The target is charged multivesicular body protein 1b from Schistosoma.

Target sequence: MEKQIFGLKFAAKQMQRCAIRCNKDEVESKNKLKAAIKKGDHEGARIHAENAIRHKHTATSYLRLAARIDAVVSRVQTAMTTKNFTKSIMTVVNCMENAAKSMDMEKVSCLMDKFEREFDNMDIQSKVCLVIYVGFT

Starting minibinder sequence: SDREKKKAMIKEYKDAMKGNQKEIDESGAKIKKNPGDVDAILRFFGAIDFYAFNKEQAEMLEKELQ

In silico complex, binder last:
Amino acid sequence: MEKQIFGLKFAAKQMQRCAIRCNKDEVESKNKLKAAIKKGDHEGARIHAENAIRHKHTATSYLRLAARIDAVVSRVQTAMTTKNFTKSIMTVVNCMENAAKSMDMEKVSCLMDKFEREFDNMDIQSKVCLVIYVGFT
Amino acid sequence: SDREKKKAMIKEYKDAMKGNQKEIDESGAKIKKNPGDVDAILRFFGAIDFYAFNKEQAEMLEKELQ
């Protein structure tokens, strides 16, 4: 258990570091874009602009992944202080396996929201997870 | 070439998705046998998040190759 929690926390920090690297790559692509414009290299400028946009998007995706991984760890750690999370977990796991088979990531996101609500209904003492989640919506 | 590099990256993301799916299946089976298996629960949700990330990255690069 502690080994898996450490692994996920470490992975979340690594995803944040990847986001920082992607931000650096975005700046580099923007500098190459400026240089291509000065040379009149319109094809090169288009490529560098596309790369800059992709790097920015990927940096955001890494931060989102890190936040989702941290949320999983926090929810599980909090739920371990309760006796009722096991039943709620079984329901969510079954639903998410079906959503993953269909590759419906919007449905997977909806099920993560439902998972948080199931904890609130089963364990009022898990209010920390609710406050974090509701505060972002 | 830039195009070949993108194709290689897409393959890497898709191979990672296959690994993520295997992890989802294995950890899900463990949870069904023992719903108190917290290690399996962490692996299950983690694998789903990584699957979603890898899929997004592969799709973004595929769009650039169109």

All structures and binding changes described here come from computational prediction of the interfaces, and none has been measured.

Ile48→Ser, in helix 2 of the binder, ranks far lower than the starting design. Ile48 rests against target Met96, whereas the serine mutant cannot be placed reliably on the target. A small polar side chain probably leaves this nonpolar surface poorly covered. The starting design remains the template.

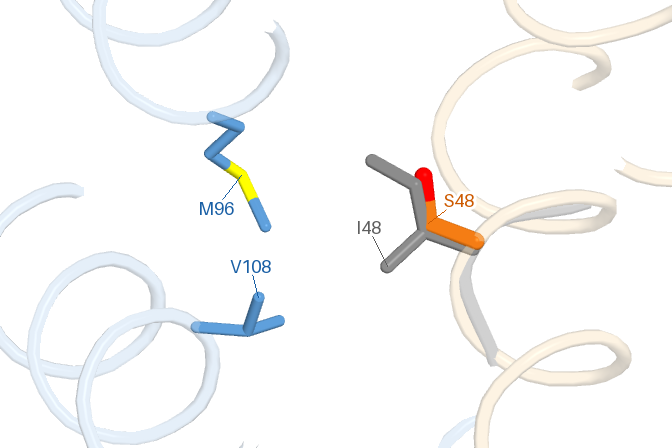
Ile48→Ser overlaid on the earlier pose near Met96 and Val108, with the old side chain gray, the new one orange and target residues blue. Throughout, dashed lines are the polar contacts of just the one model drawn; a bond that most other predictions lack is treated as absent in the text.

Predicted binding is improved by Gly36→Lys, in the loop between the binder's helices. Glycine and lysine both only graze target Thr86, and binder Glu64 loses its packing against target Arg54, so the contacts do not explain the gain. This mutant becomes the template.

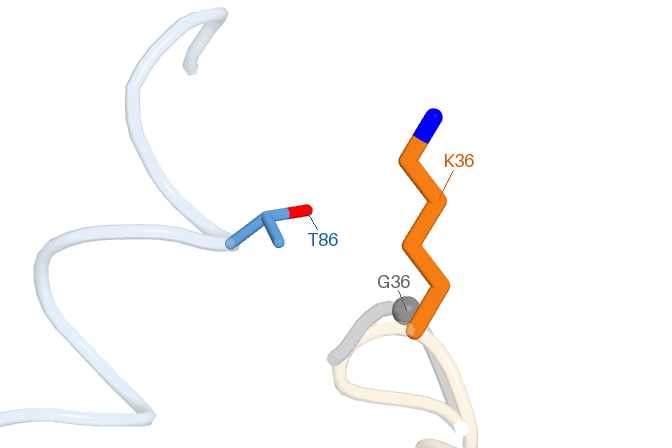
Gly36→Lys beside target Thr86.

Phe44→Val, in helix 2, is predicted to diminish binding sharply. The phenylalanine ring covers target Val93 and Met96, and with valine the model finds no dependable binding arrangement. Valine is also hydrophobic, which suggests that reach and surface area matter here, although its weaker preference for helices could contribute. Phe44 is kept.

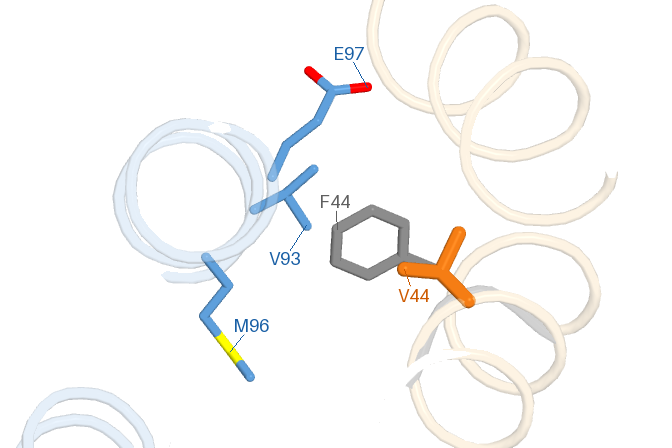
Phe44→Val superimposed on the earlier pose, with target Val93, Met96 and Glu97.

With Ile41→Val, also in helix 2, predicted binding is essentially unchanged. Both side chains contact target Val76, Phe85 and Ile89, so this hydrophobic patch seems to tolerate the loss of a methyl group. The template retains isoleucine.

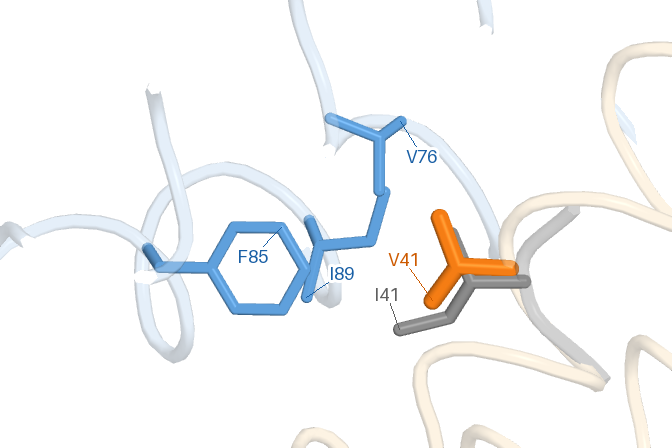
Ile41→Val among target Val76, Phe85 and Ile89.

The double mutant Pro35→Lys/Gly46→Met ranks lower than the template. In the loop, lysine preserves proline's contacts with target Thr86 and Met90. In helix 2, methionine settles against target Leu8 and Ile69, which glycine only brushes. Nearby, binder Leu42 loses contact with target Gln4, and binder Asp39 shifts its hydrogen bond from the target's Met1 backbone to Gln4. The loop may miss proline's rigidity, or methionine may crowd the interface, but the effects cannot be separated. Neither substitution is kept.

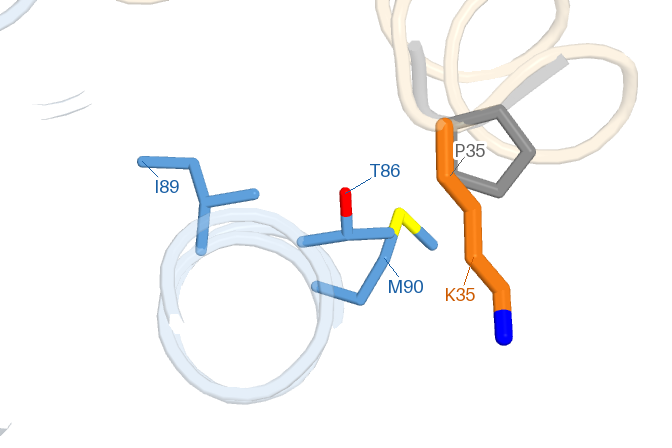
The Pro35→Lys substitution of the double mutant, near target Thr86, Ile89 and Met90.

Met60→Leu, late in helix 2, leaves predicted binding about the same. Methionine lies along target Arg54 and His57, while the shorter leucine makes only glancing contact with His57. This packing therefore appears to contribute little, and the template stays as it is.

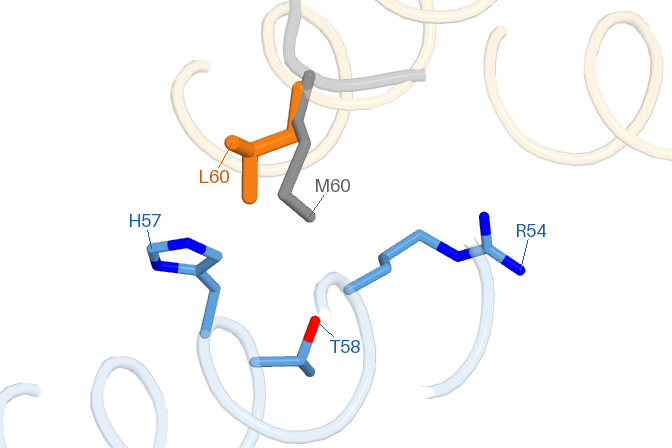
Met60→Leu facing target Arg54, His57 and Thr58.

Predicted binding is greatly reduced for Phe44→Asn/Phe53→Thr, both in helix 2. In the template, Phe44 meets target Val93 and Met96, and Phe53 meets target Ser61, Tyr62 and Leu65. With both rings replaced by small polar groups, the mutant has no reliably modelled complex and is discarded. Since losing Phe44 alone is already very costly, the result does not establish how much Phe53 matters.

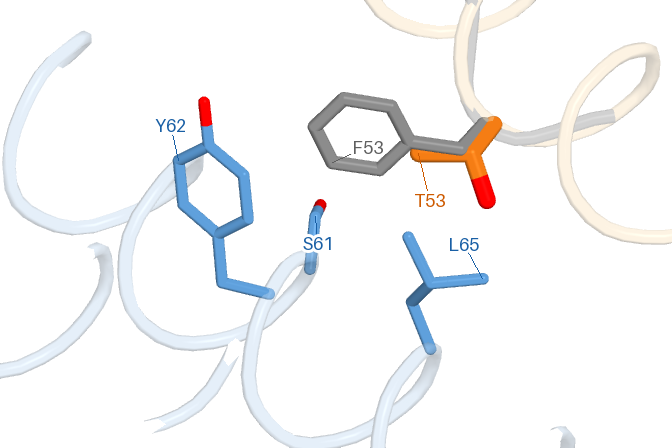
The Phe53→Thr substitution of the double mutant, laid over the earlier pose beside target Ser61, Tyr62 and Leu65.

Phe45→Tyr, in helix 2, ranks far below the template. Phe45 occupies a hydrophobic pocket formed by target Val72, Ile89, Val92, Met112 and Phe115, and the mutant's position on the target is uncertain. Tyrosine adds only a hydroxyl group, so the pocket probably lacks either room or a hydrogen-bonding partner for it. Phenylalanine stays.

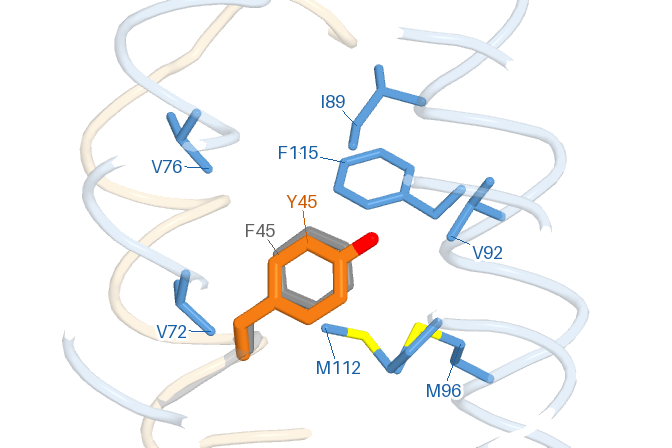
Phe45→Tyr overlaid on the earlier pose, with target residues including Val72, Ile89, Val92, Met112 and Phe115.

Arg43→Met/Asp49→Leu, both in helix 2, is predicted to boost binding. Methionine lies against target Gln4, as arginine does. Asp49 forms a salt bridge with target Arg68 and contacts Ile69; leucine gives up the bridge but nestles against Arg68, Ile69 and Val108. Binder Glu64 also regains its packing with target Arg54. Burying leucine may be more favorable than stripping water from a carboxylate in these largely nonpolar surroundings, though neither substitution is tested alone. Both enter the template.

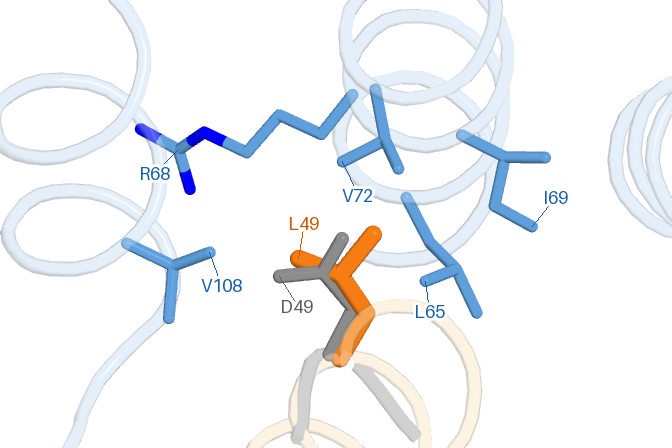
The Asp49→Leu substitution of the double mutant, with target Leu65, Arg68, Ile69, Val72 and Val108.

Asp25→Leu, in helix 1, ranks higher than this template. Aspartate has no consistent contact with the target, whereas leucine reaches target Ala100 and Lys101, whose long hydrocarbon stem can accept a nonpolar partner. Binder Gln21 gains a contact with target Met105, and binder Asp39 a hydrogen bond to the target's Gln4 backbone. Greater burial along helix 1 plausibly outweighs the new proximity of two positive charges, binder Lys32 and target Lys101. Leu25 is carried forward.

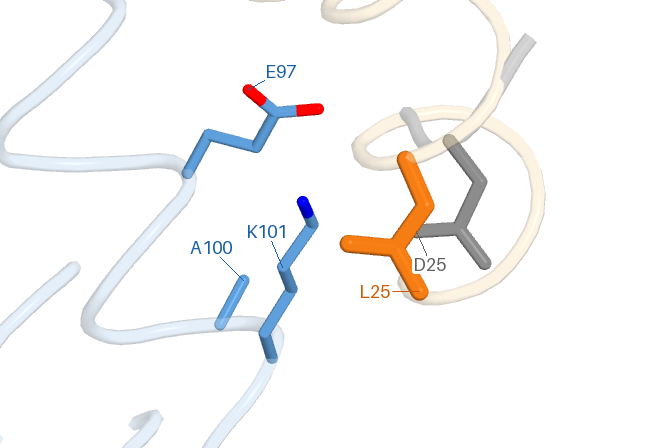
Asp25→Leu next to target Glu97, Ala100 and Lys101.

With Phe45→Arg, predicted binding is strongly reduced. Arginine forms salt bridges with target Glu116 and Asp120 and contacts Val72 and Phe119, but gives up the ring's contacts with target Ile89, Val92, Met96, Met112 and Phe115. Binder Leu25 also loses contact with target Lys101. The new ion pairs apparently cannot compensate for the lost hydrophobic packing. As with tyrosine, a more polar side chain seems ill suited to this site, and Phe45 is retained.

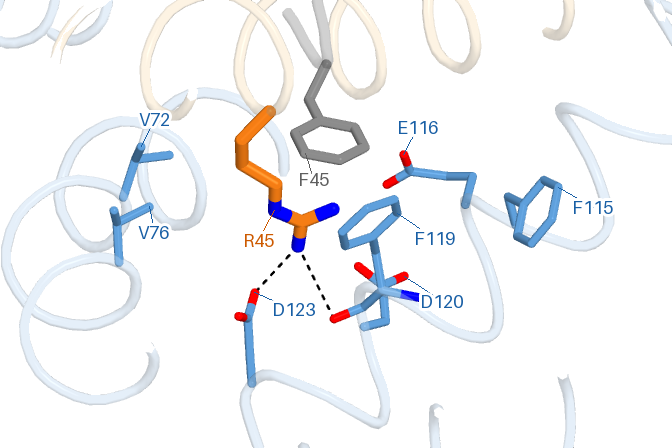
Phe45→Arg with target residues including Val72, Phe115, Glu116, Phe119 and Asp120.

Val38→Ile, near the start of helix 2, ranks about level with the template. Isoleucine keeps valine's contact with target Met80 and extends to Ile5 and Val76, while binder Phe45 also reaches target Val76. The extra contacts bring no clear benefit, perhaps because valine already covers enough of this patch. The substitution is not adopted.

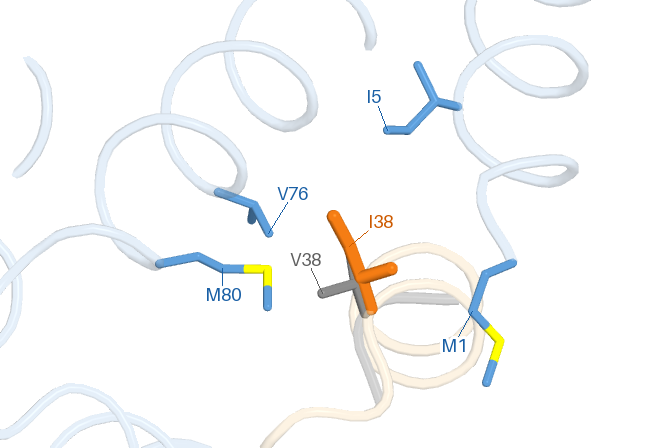
Val38→Ile near target Met1, Ile5, Val76 and Met80.

Predicted binding is little changed by Leu42→Phe in helix 2. The ring preserves leucine's contacts with target Ile5, Leu8, Val73 and Val76, while losing Gln4. This site seems to accommodate either an aliphatic or an aromatic side chain, and the template keeps leucine.

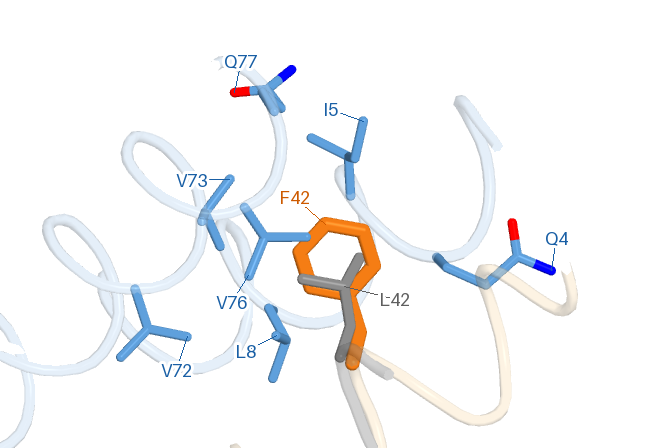
Leu42→Phe among target Gln4, Ile5, Leu8, Val73 and Val76.

The loop substitution Lys36→Arg has no clear effect on predicted binding. Lysine only skims target Met80 and Thr86, whereas arginine lies against Met80 and hydrogen-bonds to its backbone and to Thr86. Such bonds may gain little over the bonds to water that they replace. Lys36 remains in the template.

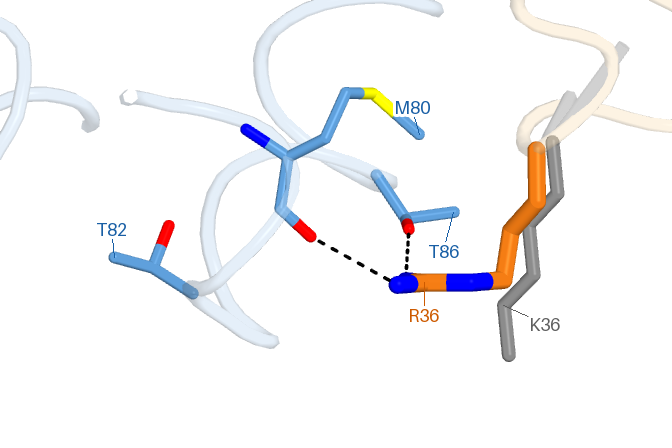
Lys36→Arg near target Met80, Thr82 and Thr86.

Leu25→Ala is predicted to diminish binding. Alanine loses leucine's contacts with target Ala100 and Lys101 and merely grazes Glu97. Binder Gln21 also parts from target Met105, and new contacts, such as binder Ile48 with target Met96, do not make up the difference. Because leucine outperforms both aspartate and alanine, its advantage probably comes from nonpolar reach rather than just removal of a charge. Leu25 is kept.

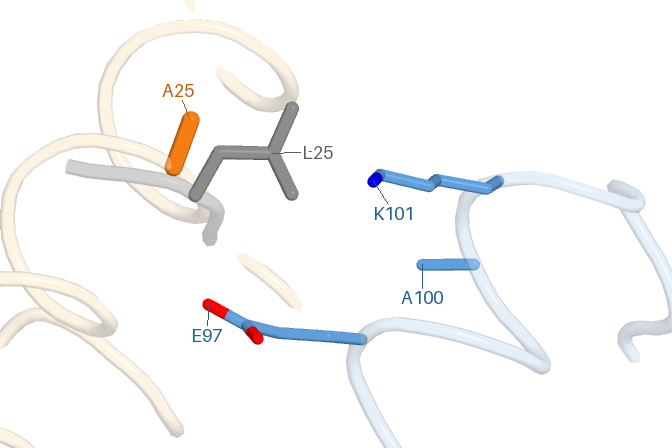
Leu25→Ala beside target Glu97, Ala100 and Lys101.

Asp2→Val, at the start of helix 1, leaves predicted binding effectively unchanged. It replaces a negative charge close to target Glu50 with a nonpolar contact to target Ile47, while binder Ile41 loses contact with target Phe85. Repulsion at this end of the binder may be too weak to matter, and the template retains aspartate.

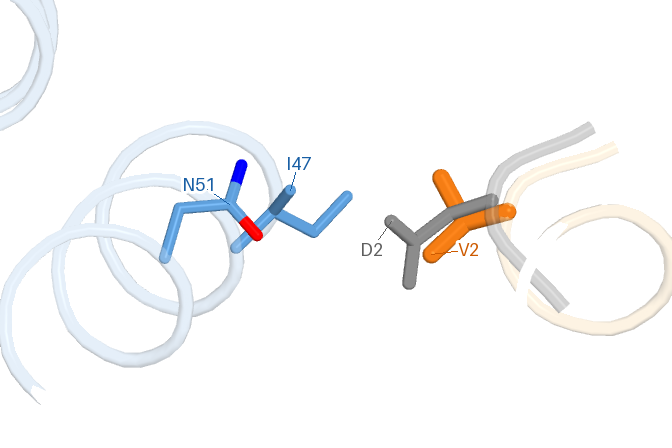
Asp2→Val near target Ile47 and Asn51.

The best design overall carries Asp25→Leu/Gly36→Lys/Arg43→Met/Asp49→Leu. It ranks far higher than the starting design, and its interface is predicted with confidence.

Final sequence: SDREKKKAMIKEYKDAMKGNQKEILESGAKIKKNPKDVDAILMFFGAILFYAFNKEQAEMLEKELQ

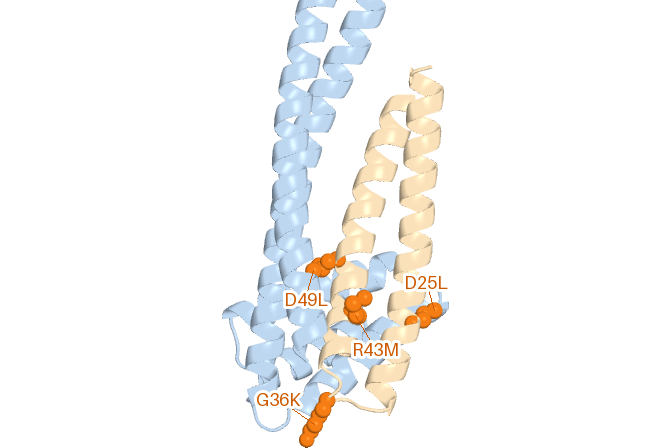
The final complex, with the target pale blue, the binder pale orange and side chains that differ from the start shown as orange spheres.

For this target, the predictions favor a binder whose second helix presents a well-fitted hydrophobic face. Its center is Phe45, enclosed by target Val72, Ile89, Val92, Met96, Met112 and Phe115. Binder position 44 appears to need a large nonpolar side chain over target Val93 and Met96, and position 48 a hydrophobic one, which in the final design meets target Val108 and Met112. Leucine at binder position 25 is favored for reaching target Ala100 and Lys101. Leu49, against target Arg68, Ile69 and Met112, is supported only together with Met43, and loop Lys36 helps for reasons the contacts do not reveal.

Binder positions 38, 41, 42 and 60 tolerate the hydrophobic exchanges tried. Farther along helix 2, Phe50 and Phe53 cover target Leu65, and Glu56 and Glu64 form salt bridges with target Arg64 and Arg54, respectively, although their individual contributions are untested. The predictions argue against shrinking the side chains at binder positions 25, 44 and 48, combining Lys35 with Met46, or placing a hydroxyl or charge at position 45, even when that charge finds salt-bridge partners.